Minibinder substitutions against an alphaproteobacterial PH domain-containing protein

The target was a PH domain-containing protein from Alphaproteobacteria, possibly one domain of a longer chain. Its site combined a largely hydrophobic helical surface with polar loops and a patch of charged and aromatic side chains.

Target sequence: MTTTPAIRPATIPPYERSARTDLRHWMMFAVGVAFLSAGLTVDPAANCSSDGECAPWLVPVAKWVGFFVTLMGAGQILTNTRRGSRIDPETGELTWWQNRTARSSRQEGRIHPTRISRIRIKRNGDGDDHISLFDLEGNRQFWFDAEVIPWPQDRWIAQFAAAWPHIVVEEA

Starting binder, 74 residues in three helices: DDDDIFFIFQILSYIAKKLLFKLAIAKVKHFTKDDDDKEAIEKFIKFITNMYYWFVDEPFRRYFDDIIDDDDDD

In silico complex, binder last:
Amino acid sequence: MTTTPAIRPATIPPYERSARTDLRHWMMFAVGVAFLSAGLTVDPAANCSSDGECAPWLVPVAKWVGFFVTLMGAGQILTNTRRGSRIDPETGELTWWQNRTARSSRQEGRIHPTRISRIRIKRNGDGDDHISLFDLEGNRQFWFDAEVIPWPQDRWIAQFAAAWPHIVVEEA
Amino acid sequence: DDDDIFFIFQILSYIAKKLLFKLAIAKVKHFTKDDDDKEAIEKFIKFITNMYYWFVDEPFRRYFDDIIDDDDDD
Repeated sequence: MTTTPAIRPATIPPYERSARTDLRHWMMFAVGVAFLSAGLTVDPAANCSSDGECAPWLVPVAKWVGFFVTLMGAGQILTNTRRGSRIDPETGELTWWQNRTARSSRQEGRIHPTRISRIRIKRNGDGDDHISLFDLEGNRQFWFDAEVIPWPQDRWIAQFAAAWPHIVVEEA
Repeated sequence: DDDDIFFIFQILSYIAKKLLFKLAIAKVKHFTKDDDDKEAIEKFIKFITNMYYWFVDEPFRRYFDDIIDDDDDD
């Protein structure tokens, strides 16, 4: 006979994603290359609208911005930056990180869930929602956002709030 | 040190992306006649803006962002 356990906090799944497995980094690199290619091939004198409004300056600007984006995109992929979150099994603290590499972990934070007062969700129409954590003193927790929790974020938030019912989920 | 160098790199990456999307929006506004298809132009700018939100890290966006009439920070 198995006893049915009392309702207890659900285990929050760990989450991590790397730059090399993130389509967004590869697409940004490709877009950078596309802007650079356009800047190298389009005649500035021919860069005109159908009504004759010309912006030849956009061609060299596209070239240099495209080059800059390509370099930064390559750097993200080469360093394979990571982001994610987990509950530390030893301390029970929620930990998160942005842009972590083997040699850099500056963009990170931690808070015990008992010290979280609110999770704020700011709906952004067709874009990503802005998700914030606030401690008992009302301070927003830096580096925590929708990028460190798995999609769909509403499911993660519901699981988290079910595990720690004192946390107020508010929509702004 | 290494933490500072990688943090500066992340700031530069943010700046690069922001410049790219500002350039894309400027091109649309500069070369698109508003008498031909205003609704499509507005949808395309909204699409570009949504792509920006998808590609760019929220913490940097929240503190440094001033993209086109976006005042929904914090």

Structures and outcomes were computed, not measured, with binding changes reflecting how a prediction model rated each interface. Each candidate carried substitutions in the binder and was compared with the reference, the best design up to that point.

Candidate 1 was Asp4→Glu + Ala16→Ile, both in helix 1. Asp4 had formed a salt bridge with target Arg106, and Ala16 had sat against target Phe68, Val69 and Met72. The pair seemed to hurt predicted binding badly. The model could not place the binder reliably. A branched isoleucine may have crowded a space suited to alanine, though neither substitution was tested alone.

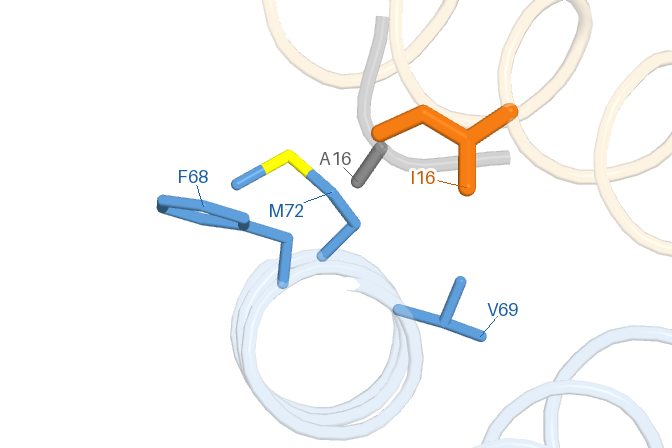
Ala16→Ile beside target Phe68, Val69 and Met72, with the old side chain gray, the new one orange and target residues blue. Dashes in these pictures mark polar contacts in a single prediction; only those that persist from model to model count as bonds in the text.

Candidate 2 was Asp3→His + Phe9→Leu. In helix 1, Asp3 had only grazed the target's 103–106 loop, while Phe9 had covered target Met72, Gly75 and Gln76. Together they greatly weakened the modelled interaction, leaving no dependable pose. Glycine leaves a flat patch on a helix, which leucine perhaps covered less well than a ring.

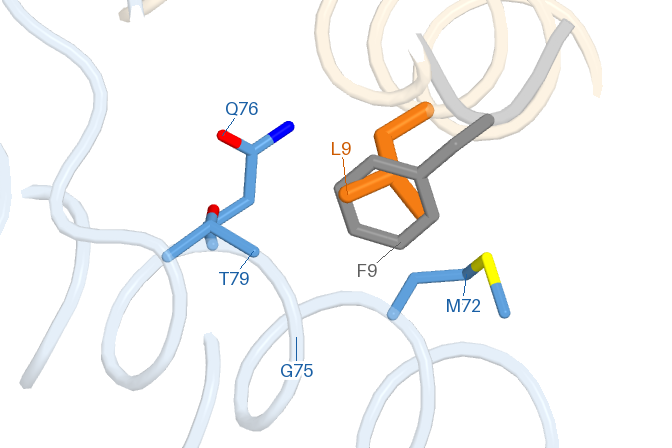
Phe9→Leu, overlaid on the reference pose, near target Met72, Gly75, Gln76 and Thr79.

Candidate 3 was Asp2→Glu + Phe6→Trp + Glu58→Pro + Asp74→Gly. Asp2 had paired with target Arg103, and Phe6 had lain against target Arg103 and Ser104; the other two had no stable contacts. With these in place, predicted binding was far weaker than for the reference, and the pose was uncertain. Tryptophan's bulk or proline's constraint on helix 3 could have contributed.

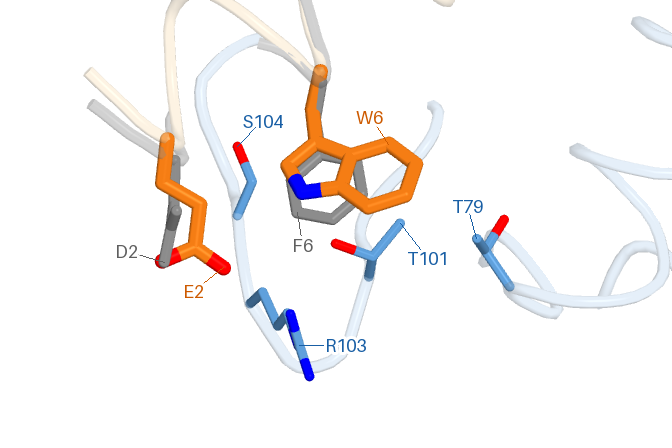
Phe6→Trp and Asp2→Glu near target Thr79, Thr101, Arg103 and Ser104.

Candidate 4 was Phe7→His + Asp57→Ser. Phe7 had rested on target Arg106, Gln107 and Trp143, and Asp57, in the loop before helix 3, had formed a salt bridge with target Arg83. Once both were in the sequence, expected affinity was much lower. No trustworthy pose emerged, plausibly because a hydrophobic ring and a complementary charge were lost together.

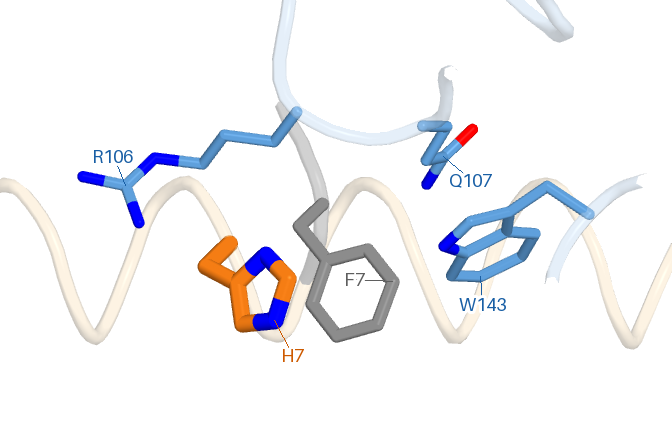
Phe7→His beside target Arg106, Gln107 and Trp143.

Candidate 5 was Pro59→Lys + Arg61→Ala, in helix 3. Pro59 had touched target Trp143, and Arg61 had brushed target His130. These substitutions sharply weakened computed binding, and the binder's position became unclear. Proline often suits a helix's first turn and lies well against aromatic rings, so its loss was one possible cause.

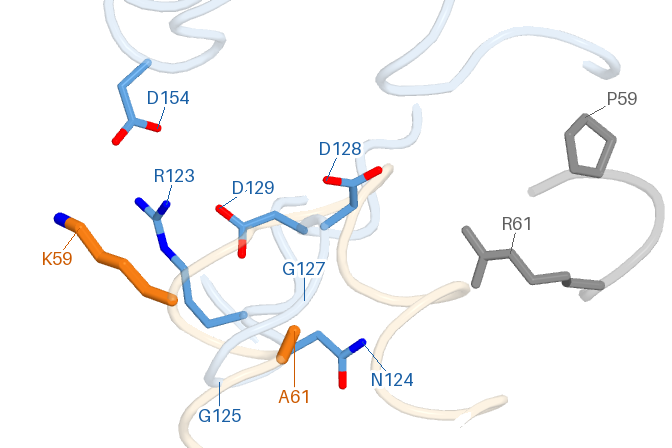
Pro59→Lys and Arg61→Ala, overlaid on the reference pose, near target Arg123, Asp128, Asp129 and Asp154.

Candidate 6 was Leu12→Phe + Lys27→Met + Phe55→Tyr + Asp57→Glu. Leu12 had touched target Phe68, and Lys27 target Leu58. Phe55, in helix 2, had met target Arg24, Met27 and Met28, while Asp57 had paired with target Arg83. The set appeared to hurt predicted binding. Without a reliable pose, no contacts explained the decline.

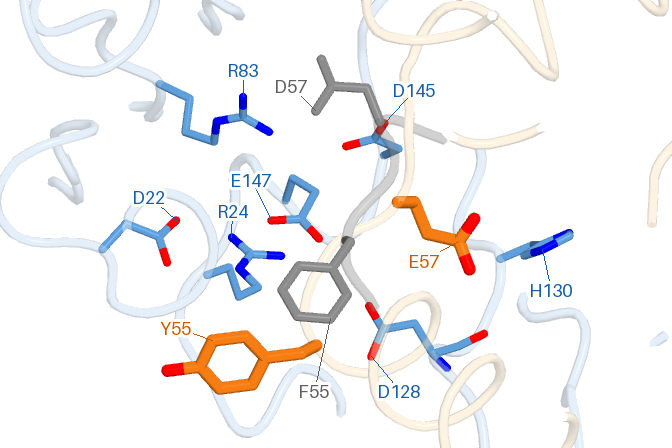
Phe55→Tyr and Asp57→Glu, overlaid on the reference pose, near target Arg24, Arg83 and Glu147.

Candidate 7 was Lys27→Leu + Phe55→Met. Lys27, late in helix 1, had leaned on target Leu58, and Phe55 on target Arg24, Met27 and Met28. The pair strengthened the modelled interaction, and this design became the reference. Leu27 reached target Phe35 as well as Leu58, while Met55 kept both target methionines. Nearby, binder His30 picked up target Leu58 as binder Phe31 lost part of its footprint. Replacing a charge beside hydrophobic residues probably helped, but the two effects could not be separated.

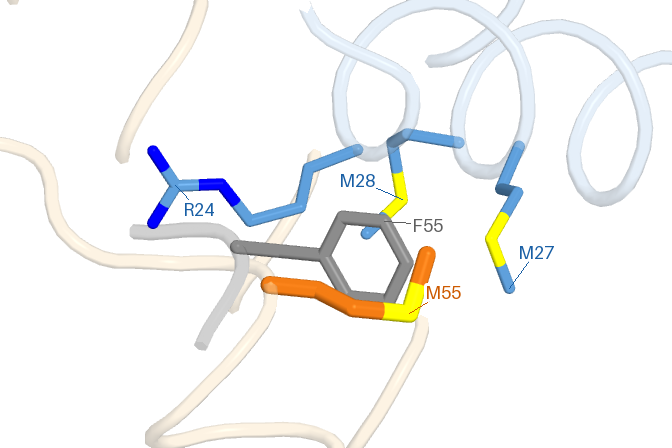
Phe55→Met beside target Arg24, Met27 and Met28.

Candidate 8 was Lys17→Ala + Met55→Leu + Pro59→Ala + Phe60→Asp. Lys17 had touched target Met28, and Met55 target Met27 and Met28. Pro59 and Phe60 had shared target Trp143, also reaching target Gln98 and Gln107 respectively. With all four in place, predicted binding was far weaker than for the reference. The pose was unreliable, perhaps because nonpolar surface was trimmed on all three helices at once.

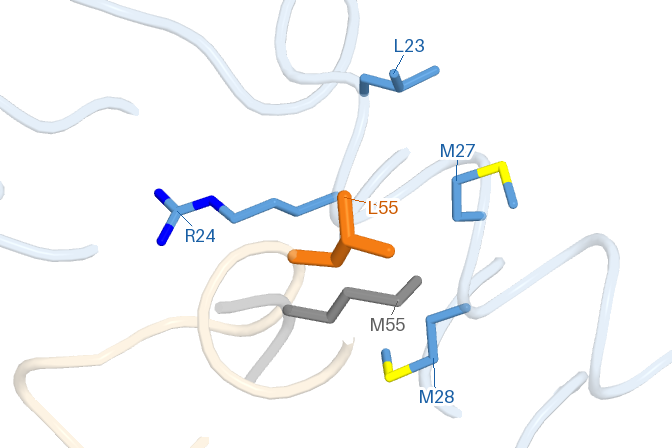
Met55→Leu near target Leu23, Arg24, Met27 and Met28.

Candidate 9 was Phe6→Asn + Pro59→Ala. In the reference, Phe6 had contacted target Thr79 and Ser104, and Pro59 target Gln98 and Trp143. Expected affinity fell steeply. Asn6 hydrogen-bonded to target Ser104 and the Asn99 backbone, and Ala59 kept proline's partners. However, the binder shifted: its Phe7 left target Arg106 and Gln107, and its Gln10 lost a hydrogen bond to target Asn99. The new bonds apparently did not make up for unseating the start of helix 1.

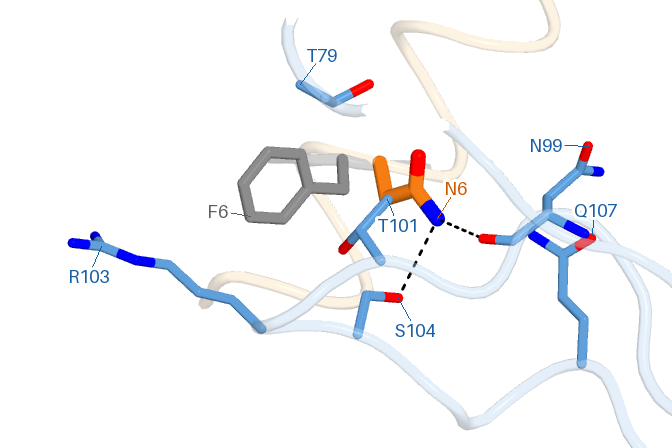
Phe6→Asn near target Thr79, Asn99, Arg103 and Ser104.

Candidate 10 was Met55→Leu + Phe60→Asp. Met55 had lain against target Met27 and Met28, and Phe60 against target Gln107 and Trp143. The pair left computed binding about as it was, and the reference stayed. Leu55 touched target Arg24 instead, and Asp60 formed a salt bridge with target Arg83, possibly offsetting the lost packing. This suggested that candidate 8's drop involved Lys17→Ala, Pro59→Ala or both.

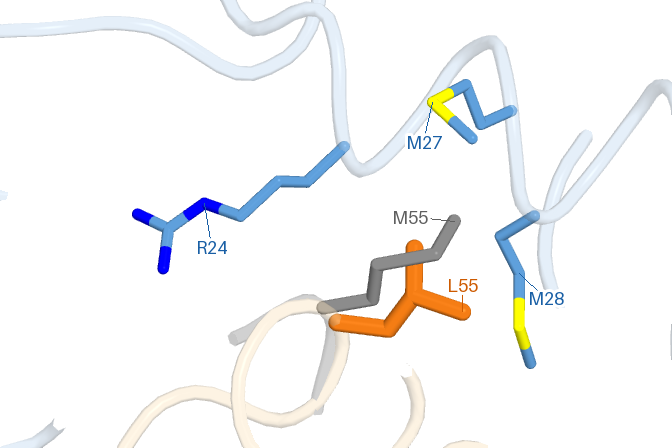
Met55→Leu beside target Arg24, Met27 and Met28.

Candidate 11 was Leu12→Gly + Phe60→Asp. Leu12 had rested on target Phe68, and Phe60 on target Gln107 and Trp143. The combination seemed to damage predicted binding severely, and no clear pose remained. Since Asp60 had been tolerated in candidate 10, glycine was the likelier cause: it removes a hydrophobic side chain and tends to destabilize helices.

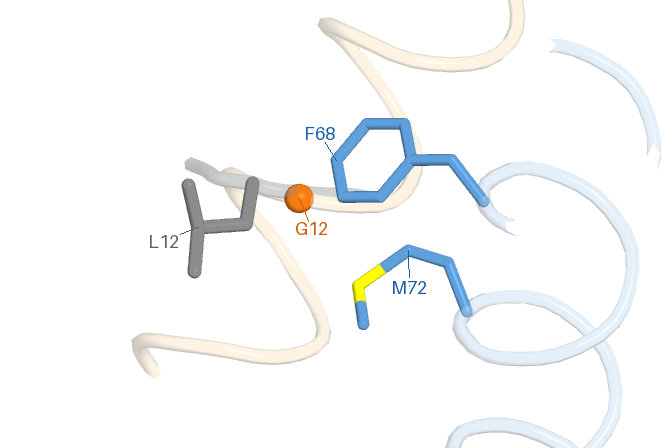
Leu12→Gly near target Phe68 and Met72.

Candidate 12 was Asp3→Glu + Leu23→Val + Lys33→Tyr + Asp57→Glu. Asp3 had skimmed the target's 103–106 loop, and Leu23 had nestled among target Phe35, Val61, Ala62 and Val65. In the binder's loops, Lys33 had formed a salt bridge with target Glu53, and Asp57 with target Arg24 and Arg83. The set greatly weakened the modelled interaction and gave no credible pose. Valine may have underfilled the hydrophobic patch, and tyrosine could not keep lysine's charge pairing.

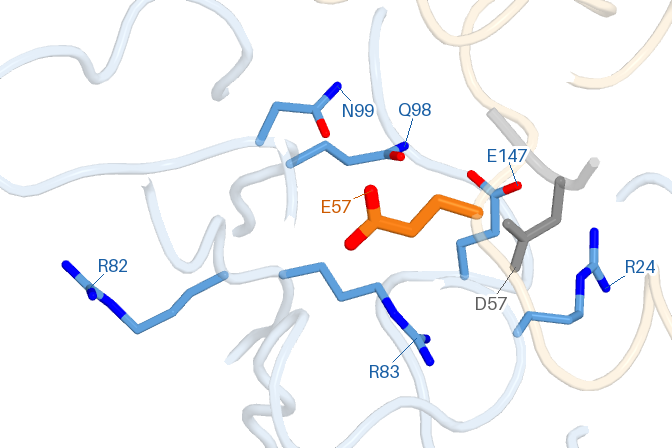
Asp57→Glu near target Arg24, Arg83 and Glu147.

Candidate 13 was Phe9→His + Gln10→Asn + Arg62→Met + Tyr63→Arg. Phe9 had covered target Met72, Gly75 and Gln76, and Gln10 had hydrogen-bonded to target Gln76 and Asn99. In helix 3, Arg62 had paired with target Asp128 and Asp145, and Tyr63 had touched target Arg140 and Phe142. With these in place, predicted binding was much weaker than for the reference. His9 kept the ring's partners and added backbone hydrogen bonds, but the shorter Asn10 reached only target Gln76. Met62 touched target His130, and Arg63 kept only target Phe142. The lost salt bridges and shortened reach probably outweighed the gains.

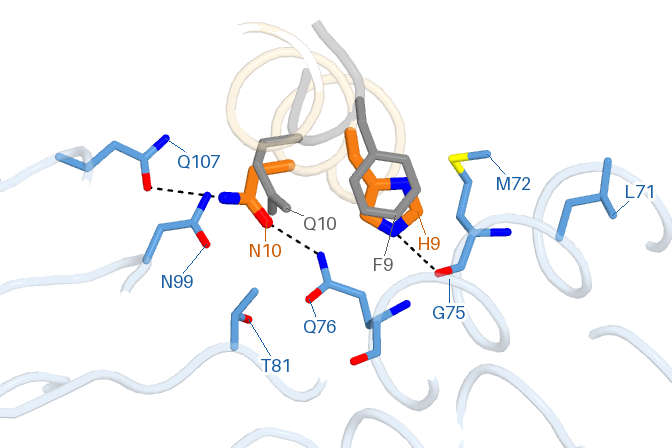
Phe9→His and Gln10→Asn near target Met72, Gly75, Gln76 and Asn99.

Candidate 14 was Phe7→Tyr + Phe9→Tyr + Gln10→Pro + Phe31→Met, all in helix 1. Phe7 had met target Arg106, Gln107 and Trp143; Phe9 target Met72, Gly75 and Gln76; Gln10 target Gln76 and Asn99; and Phe31 target Cys48 and Ser49. Once these were introduced, expected affinity was far lower. Tyr9 gained hydrogen bonds to the target backbone, but Tyr7 only grazed target Arg106, Pro10 met only target Gln107, and Met31 had no lasting contact. Proline removed glutamine's hydrogen bonds and may also have distorted the helix.

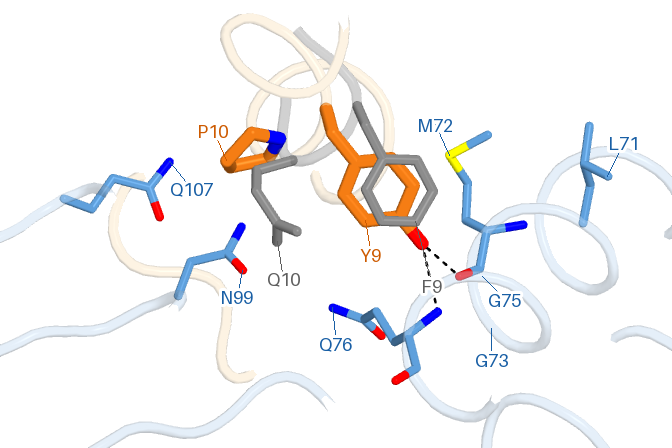
Phe9→Tyr and Gln10→Pro near target Met72, Gln76, Asn99 and Gln107.

Candidate 15 was Ser13→Val + His30→Phe + Phe31→Tyr + Phe60→Asp. Ser13 had touched target Met72 and hydrogen-bonded to target Gln76. His30 had contacted target Ala55 and Leu58, Phe31 target Cys48 and Ser49, and Phe60 target Gln107 and Trp143. These substitutions strengthened computed binding, and the design became the reference. Val13 sat among target Met28, Met72 and Gln76, and Phe30 spread across target Cys48, Ser49, Glu53, Cys54, Ala55 and Leu58. Tyr31 hydrogen-bonded to target Asn47, and Asp60 to target Gln107. Broader hydrophobic coverage was a plausible reason, although no substitution was isolated.

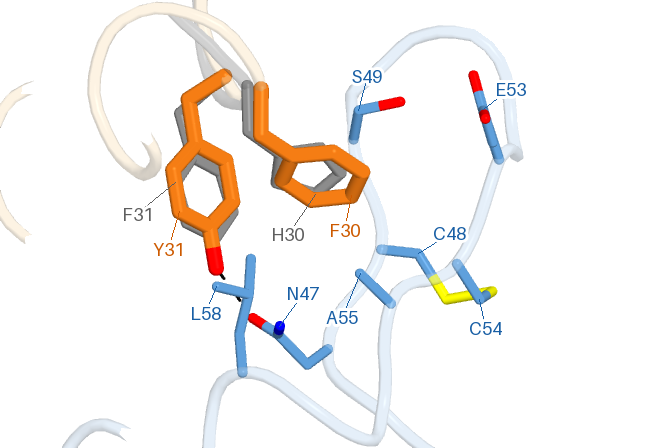
His30→Phe and Phe31→Tyr beside target Asn47, Cys48, Ser49, Glu53, Cys54, Ala55 and Leu58.

The best design overall was candidate 15, carrying Ser13→Val + Lys27→Leu + His30→Phe + Phe31→Tyr + Phe55→Met + Phe60→Asp. It had a confidently modelled interface and was predicted to bind far better than the starting design.

Final sequence: DDDDIFFIFQILVYIAKKLLFKLAIALVKFYTKDDDDKEAIEKFIKFITNMYYWMVDEPDRRYFDDIIDDDDDD

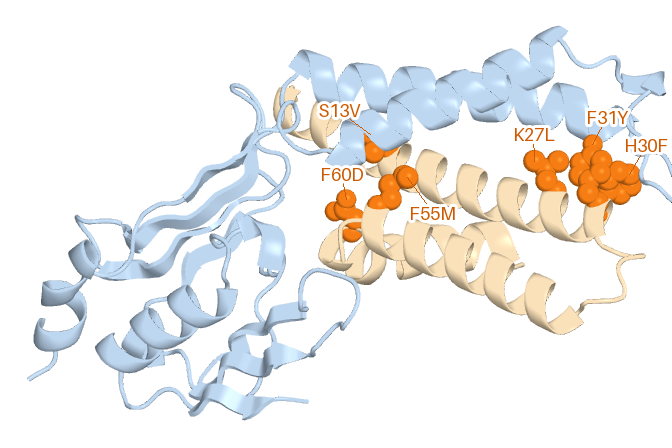
The final complex, with the target pale blue, the binder pale orange and side chains differing from the start as orange spheres.

The predictions favored a long hydrophobic face on binder helix 1: phenylalanines at 6, 7 and 9, small Ala16, and aliphatic side chains at 12, 13, 20, 23 and 27 along the target's helices. Aromatics at 30 and 31 met the target's 47–55 loop. Binder Trp54 and Met55 covered target Met27, while binder Pro59 and Tyr63 lay against target Trp143. Around this core, the favored design kept Gln10 reaching target Gln76 and Asn99, Asp4 and Asp57 facing target arginines, and Lys33 and Arg62 facing target carboxylates. Binder position 60 accepted either phenylalanine or aspartate.

Because substitutions always came in groups, the cautions were inferences. The predictions argued against glycine or proline within helix 1, extra bulk at binder position 16, shorter side chains at 10 and 23, removing salt bridges, and trading the phenylalanines at 6, 7 and 9 for polar residues, even ones that added hydrogen bonds.